# Tuning a minibinder against an intradiol ring-cleavage dioxygenase

The target was an intradiol ring-cleavage dioxygenase from Pseudomonadota.

Target sequence: MLPTRRSLLTAFLALPTLPVAGRAAAQFLPPTPACGDEHDLTLARTAGPFYKPEAPLRHELAGDAPNGERITLAGYVLDARCRPVADSLVEIWHADETGAYDNDGFRLRGHQMTDERGRWWFATVVPALYPGRTRHYHFRVRRPGAAILTTQLFFPNEPENDRDRLYAPELLLDIRPTADGKFGRFDFVV

Starting binder sequence: MVYEVLKEVKKKLKEKGAPEEKVALYLFRLYKSQGDGLSEDDVDAYVDEVMNAVKSMGKGFSSEIVKKELEEHKDEVDELMEKVK

Predicted structure:
Amino acid sequence: MLPTRRSLLTAFLALPTLPVAGRAAAQFLPPTPACGDEHDLTLARTAGPFYKPEAPLRHELAGDAPNGERITLAGYVLDARCRPVADSLVEIWHADETGAYDNDGFRLRGHQMTDERGRWWFATVVPALYPGRTRHYHFRVRRPGAAILTTQLFFPNEPENDRDRLYAPELLLDIRPTADGKFGRFDFVV
Amino acid sequence: MVYEVLKEVKKKLKEKGAPEEKVALYLFRLYKSQGDGLSEDDVDAYVDEVMNAVKSMGKGFSSEIVKKELEEHKDEVDELMEKVK
């Protein structure tokens, strides 16, 4: 099968002027502008006490918390020269809309491998505050052949950011509203 | 060195009265999640995270959940605990 005309038609239909949710939003992400010639490695942060190994392979988490506010998280995994990296592990875990973590099972936990263009995404919910912490997601990321990055991603405009010593502005999600919830962008440089 | 950081975290958790099972589970989770990324500079953060979780306990660190997970990963946990002895 020749990937010429059908590929072009698909690209033409994906116009940038419409809000795009979920997996489709990840397909059209531009590269991170700030990562040109510079080696801005993503800051590491602690895993916290609730990481569980062996989370299932999945993108769709929001069904685990049906009362939570919907959000799609997406971005690239990039190397130090800002080249997208396929087959990179991206793993997430976070509190639900009440601030609770699931330690019995795998609610709001998952992993994936980046696609051939280095893209990742999760459809999940906005976490409530866990006691003593600002609003955040936990992530683990590993490109092939490299050490693991464990970090956290934060929300802008949270009053608790000022009181959380793990907060850093370099770890802020770029949050935008969408037709069916929110979209949060972050690119990992590993 | 990764095991030296974990030894210090273990020591401080025990000094603060964390039960031995919970210390073992947290060290295992920390090792599996962070690997080579463990830092001596973050020891107090690691300890504070565990102690906050202990104080906030609903089902996050119940004895039943702790025992179940330790048994599921018994060989890896035993090996780790020997290395941080």

Every structure and outcome here reflects a computational prediction, and none was measured in a lab.

## Helices 2 and 3 against the target's loops and strands

The first mutant carried Ser33Met, in the binder's helix 2, and on this prediction it would bind more weakly. Ser33 had rested against target Tyr51 while its backbone hydrogen-bonded to target Arg140 and Thr150. With methionine, the binder could not be placed reliably, so there were no new contacts to inspect. A long side chain may not fit where the backbone comes so close to the target.

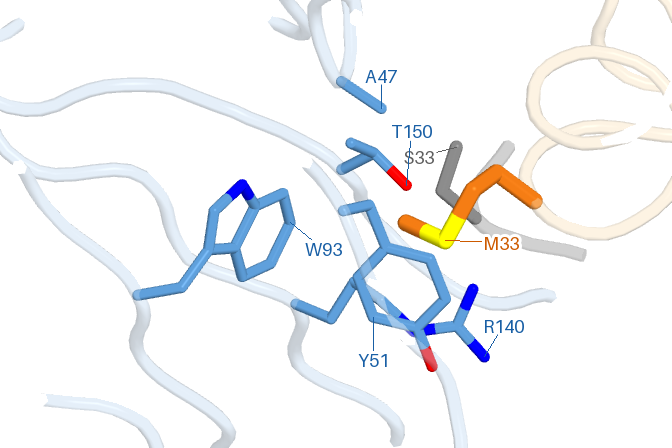
Ser33Met, with the old side chain in gray, the new one in orange, and target residues including Tyr51, Arg140 and Thr150 in blue. Throughout, dashed lines are the polar contacts of just the one model drawn; the description keeps to bonds found in a majority of the models.

In the presence of Glu49His, in helix 3, predicted binding appeared greatly diminished. The glutamate had lain against target Thr46 and Gly48, hydrogen-bonding to the threonine and to the glycine's backbone. The mutant gave no trustworthy bound arrangement, perhaps because a rigid ring could not follow this loop as a flexible side chain could.

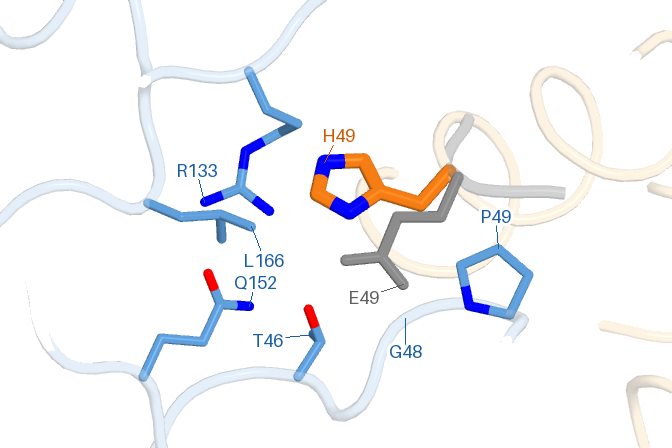
Glu49His laid onto the earlier design's pose, near target Thr46, Gly48 and Pro49.

Ala45Ile, one turn earlier in helix 3, yielded a binder predicted to grip the target far more firmly than the start. Alanine had only grazed target Thr46 and Arg165, whereas isoleucine packed against target Arg165 and Leu166. Binder Met57 also gained contact with target Phe50, although binder Glu49 lost its hold on target Gly48. The branched hydrocarbon probably filled space that a methyl group left open, suiting both leucine and the nonpolar stem of arginine. This mutant became the working design.

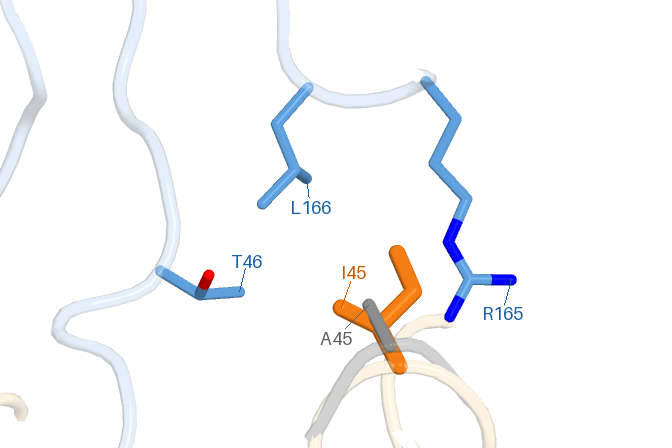
Ala45Ile beside target Thr46, Arg165 and Leu166.

## Along the target loop from Thr46 to Pro53

For Arg29Ser, in helix 2, the computed verdict on binding was strongly unfavorable. Arg29 had hydrogen-bonded to the backbone of target Pro49 and Tyr51, lain against target Phe50 and Tyr51, and made a further hydrogen bond to target Asn103. No dependable pose emerged with serine, which was presumably too short to span those loops.

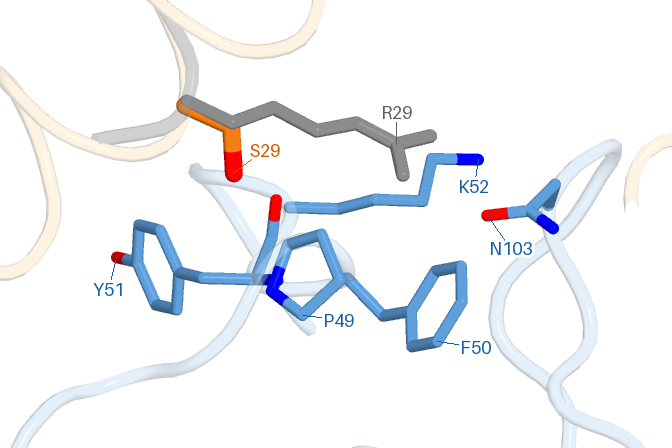
Arg29Ser laid onto the earlier design's pose, with target Pro49, Phe50, Tyr51 and Asn103.

Once Gln34Phe was introduced in helix 2, the modelled interaction weakened sharply. Glutamine had nestled among target Thr46, Ala47 and Thr150 and hydrogen-bonded to the backbone of that alanine. Phenylalanine adds bulk and has no polar group to replace the amide. Either could have mattered, but the mutant's placement was too uncertain to tell.

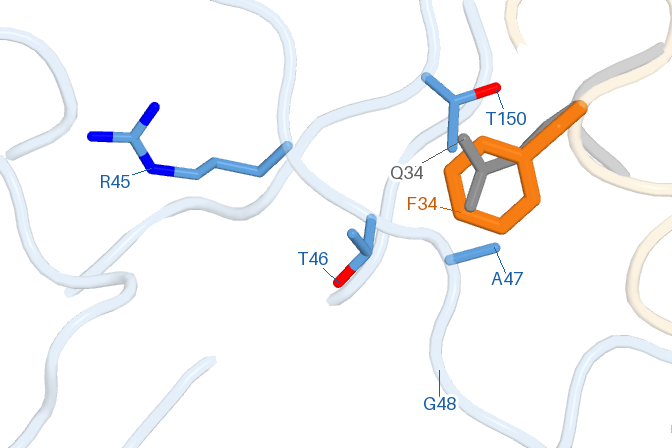
Gln34Phe laid onto the earlier design's pose, with target Thr46, Ala47 and Thr150.

The Phe61Asn mutant, altered in a binder loop, was predicted to bind much less strongly. The phenyl ring had leaned on target Asn103, while the smaller asparagine only brushed that residue and target Phe50. Binder Lys32 also lost its packing against target Tyr51. The ring's broad surface apparently gave support that a short polar side chain could not.

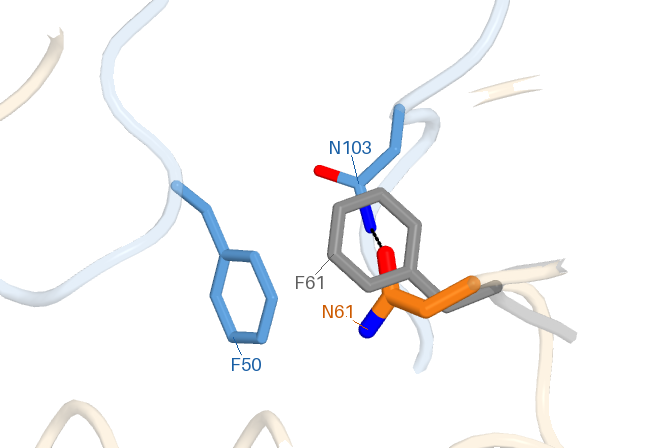
Phe61Asn next to target Phe50 and Asn103.

According to the prediction, Tyr26Phe in helix 2 would make binding stronger. Both rings sat against target Pro49, so the contacts did not explain the gain. Aromatic faces pair well with proline, and the tyrosine hydroxyl may have been a polar group without a useful partner. Phe26 joined Ile45 in the working design.

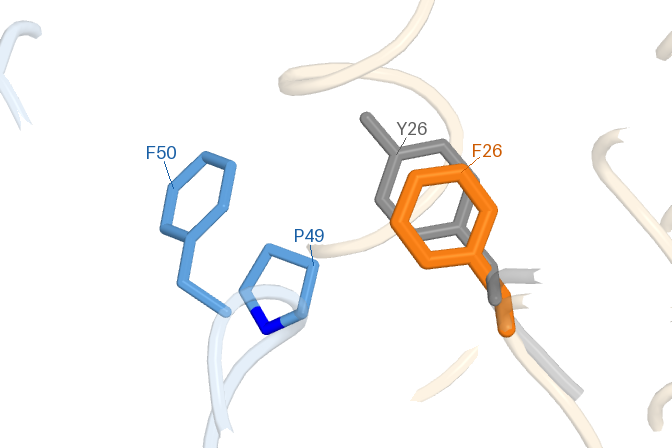
Tyr26Phe beside target Pro49 and Phe50.

With Arg29Tyr present, modelled binding appeared diminished. Tyrosine lay along target Tyr51, Lys52 and Pro53 but made none of arginine's hydrogen bonds. Binder Phe61 met target Phe50 as binder Met57 left it, and binder Glu69 formed a salt bridge with target Lys52. These additions seemingly could not replace the polar links to the target's loop backbone and Asn103.

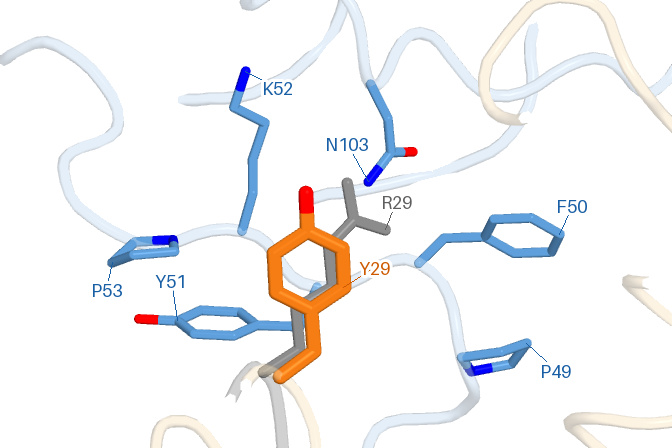
Arg29Tyr with the target stretch from Pro49 to Pro53 and target Asn103.

Arg29His produced a binder expected to hold the target far less firmly than the working design. Histidine kept the hydrogen bonds to the backbone of target Pro49 and Tyr51 and still touched that tyrosine, but it missed target Phe50 and Asn103. Binder Met57 also came away from target Phe50. New contacts elsewhere, including a salt bridge from binder Glu49 to target Arg133, did not compensate. Satisfying the loop backbone was probably only part of arginine's job, with its reach mattering too.

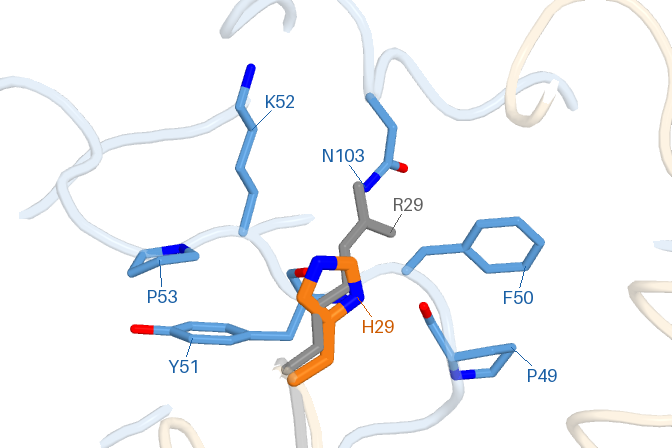
Arg29His among target Pro49, Phe50, Tyr51 and Asn103.

For Ser33Gly, the predicted effect on binding was favorable. Glycine gave up serine's packing against target Tyr51 but retained the hydrogen bonds to target Arg140 and Thr150, which needed only its backbone. Nearby, binder Lys32 gained contact with target Pro53, binder Gln34 bonded to the backbone of target Arg45, and binder Glu49 packed against target Thr46. In exchange, binder Arg29 lost its bond to the backbone of target Tyr51, and binder Gln34 its packing against target Ala47. Removing the side chain may have let helix 2 settle more comfortably. Gly33 was carried forward with Phe26 and Ile45.

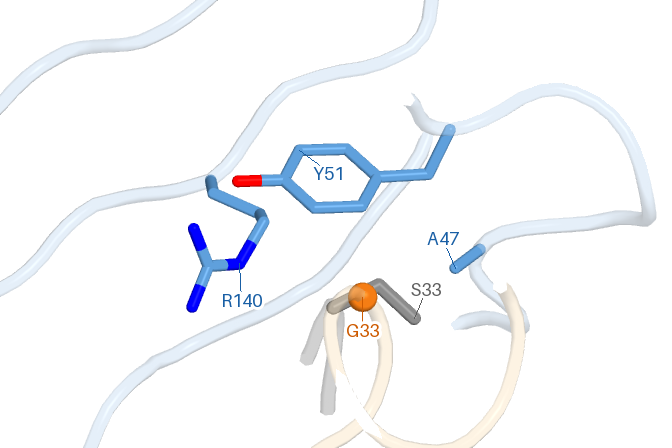
Ser33Gly near target Ala47, Tyr51 and Arg140.

## Around target Thr46, Arg165 and Leu166

Once Glu49Trp was in place, the computed interaction became much weaker. Glutamate had touched and hydrogen-bonded to target Thr46. Tryptophan spread over target Thr46, Gly48, Pro49, Phe50, Tyr130, Arg133 and Leu166, with a backbone hydrogen bond to that tyrosine. Helix 2 picked up some contacts too, but binder Arg29 lost its bond to the backbone of target Pro49, and binder Gln34 let go of target Arg45 and Thr150. The large ring likely won its contacts by disturbing better ones next door.

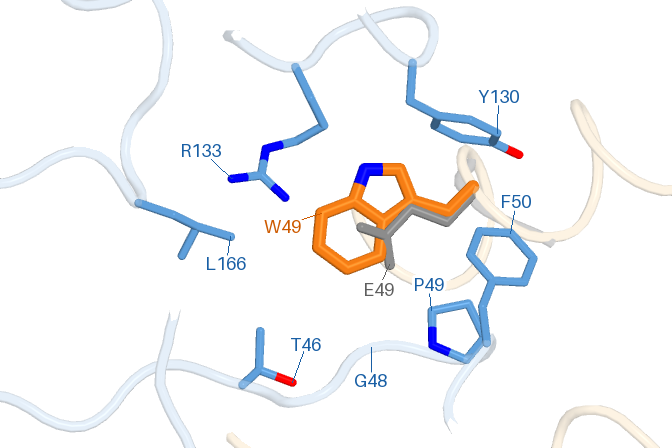
Glu49Trp, with the old binder laid onto the new pose, among target Thr46, Phe50, Tyr130, Arg133 and Leu166.

The Ile45Tyr mutant would probably bind less strongly, judging by the prediction. Tyrosine preserved isoleucine's contacts with target Arg165 and Leu166 and added target Thr46. However, binder Asp48 lost both its packing and its salt bridge with target Arg165. This suggested a size limit at position 45, where isoleucine filled the space and a long aromatic group crowded its surroundings.

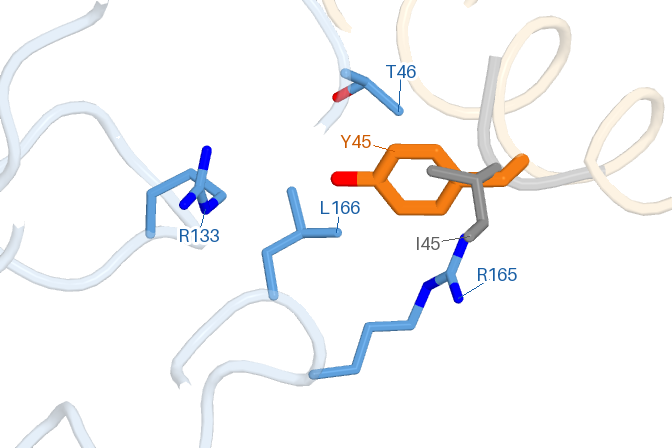
Ile45Tyr with target Thr46, Arg133, Arg165 and Leu166.

As modelled, Glu49Leu would make binding about the same. Leucine abandoned glutamate's contacts with target Thr46 and packed against target Leu166. Binder Gln34 gained a hydrogen bond to target Thr46 while losing the one to target Arg45, and binder Leu30 met target Gly48. A negative charge therefore seemed dispensable here, and the trouble with histidine and tryptophan more plausibly lay in their rings. The working design kept Glu49.

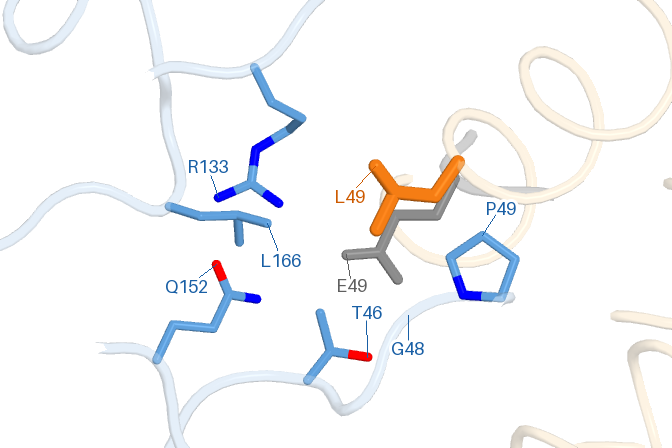
Glu49Leu near target Thr46, Gly48 and Leu166.

In the presence of Gln34Trp, predicted binding fell steeply. Glutamine had hydrogen-bonded to the backbone of target Arg45 and Ala47 and fitted against target Thr46 and Thr150. Tryptophan offered only a bond from its own backbone to target Arg140. Binder Asp36 and Leu38 found new contacts, but binder Asp48 and Glu49 lost packing. As with phenylalanine, an aromatic side chain looked a poor substitute for a slim amide beside exposed target backbone.

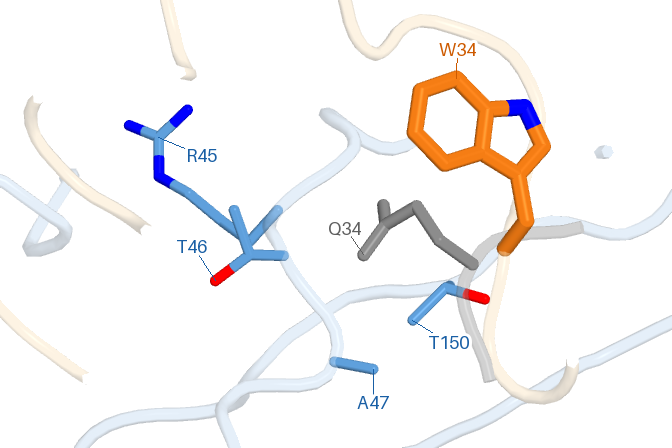
Gln34Trp beside target Arg45, Thr46, Ala47 and Thr150.

Asp48Trp, in helix 3, gave a binder predicted to grip about as firmly as the working design. Aspartate's packing and salt bridge with target Arg165 gave way to tryptophan packing against target Gly132 and Arg133. Either the new surface offset the lost ion pair, or that pair had contributed little, as is common for salt bridges exposed to water. Asp48 stayed.

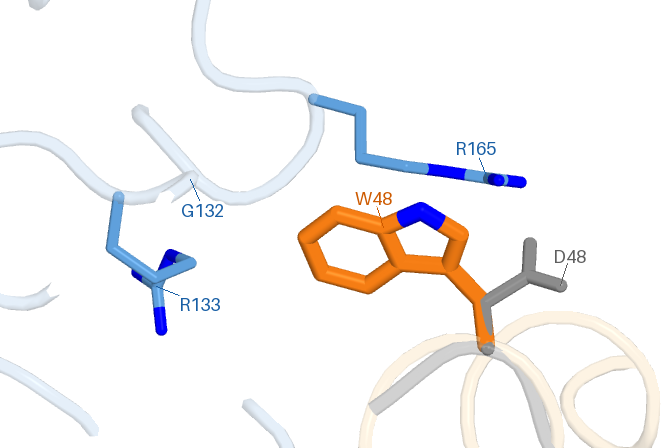
Asp48Trp with target Gly132, Arg133 and Arg165.

## The helix faces opposite target Tyr51 and Thr46

Arg29His was tried again, now alongside Gly33, and the computed binding verdict was unfavorable. Histidine packed against target Pro49 and Tyr51 and hydrogen-bonded to their backbone, but lacked arginine's contacts with target Phe50 and Asn103. This time binder Phe61 reached target Phe50 and binder Glu69 bonded to target Asn103. That partial cover may explain why the penalty was milder than before, though the working design retained arginine.

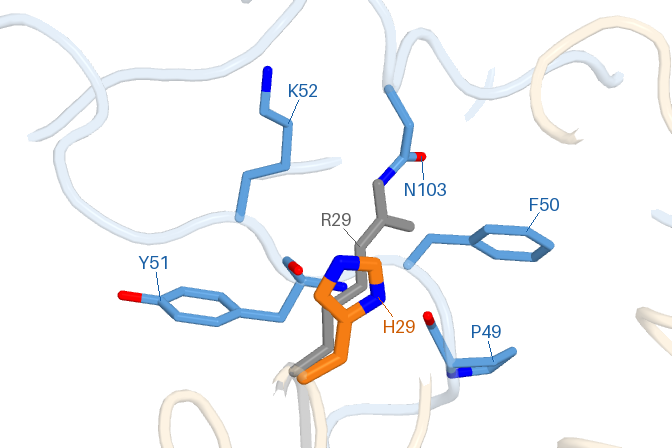
Arg29His with target Pro49, Phe50, Tyr51, Lys52 and Asn103.

After Gly33Ile was introduced, the predicted interaction weakened greatly. Isoleucine pressed against target Ala47 and Tyr51, and the backbone hydrogen bonds to target Arg140 and Thr150 disappeared. Binder Phe28 lost target Pro53, and binder Arg29 lost target Tyr51 and Asn103, while binder Ser56 and Gly60 made new contacts. The branched side chain probably propped helix 2 away from the target, consistent with the results for methionine, serine and glycine.

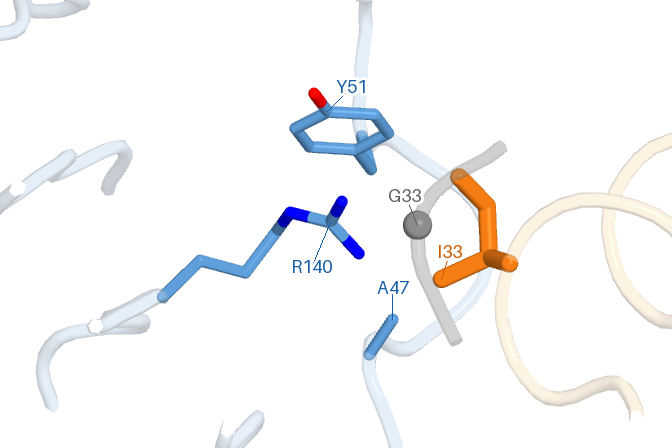
Gly33Ile near target Ala47, Tyr51 and Arg140.

The Tyr46Thr mutant, changed in helix 3, was expected to bind about as strongly as the working design. The binder's tyrosine had rested on target Thr46, which the shorter replacement scarcely reached. Binder Asp42 took up contact with that target residue and binder Glu49 paired with target Arg133, while binder Gln34 lost target Arg45 and Thr150. The gains and losses apparently balanced, and the substitution was not kept.

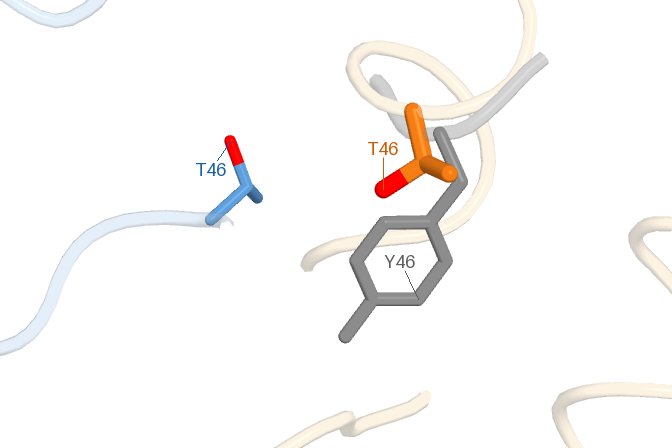
The binder's Tyr46Thr substitution opposite target Thr46.

## The interface as a whole

The best design combined Tyr26Phe, Ser33Gly and Ala45Ile. It ranked far above the start, and its interface was predicted with confidence.

Final binder sequence: MVYEVLKEVKKKLKEKGAPEEKVALFLFRLYKGQGDGLSEDDVDIYVDEVMNAVKSMGKGFSSEIVKKELEEHKDEVDELMEKVK

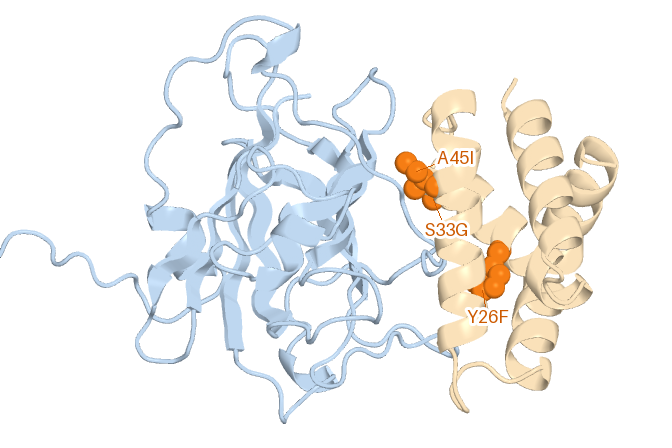
The whole final complex, with the target in pale blue, the binder in pale orange, and the side chains that differ from the start as orange spheres.

The predictions favored a binder whose helix 2 lay close along the target loop from Arg45 to Pro53. Binder position 29 did best with arginine, long enough to bond to that loop's backbone, cover target Phe50 and Tyr51, and reach target Asn103. Position 33 did best with glycine, its backbone meeting target Arg140 and Thr150, and position 34 with glutamine, bonding to the backbone of target Arg45 and Ala47. Phenylalanine was preferred at position 26, over target Pro49, and at position 61, against target Asn103.

On helix 3, the predictions favored a medium-sized hydrophobic side chain at position 45, with isoleucine against target Arg165 and Leu166. Its neighbors allowed more freedom, tolerating threonine at 46, tryptophan at 48 and leucine at 49. The changes to avoid were shorter or aromatic replacements for Arg29, bulk at 33, rings at 34 or 49, tyrosine in place of Ile45, and a small polar residue at 61. In these models, added bulk tended to cost more than it gained when it disrupted the hydrogen bonds anchoring helix 2.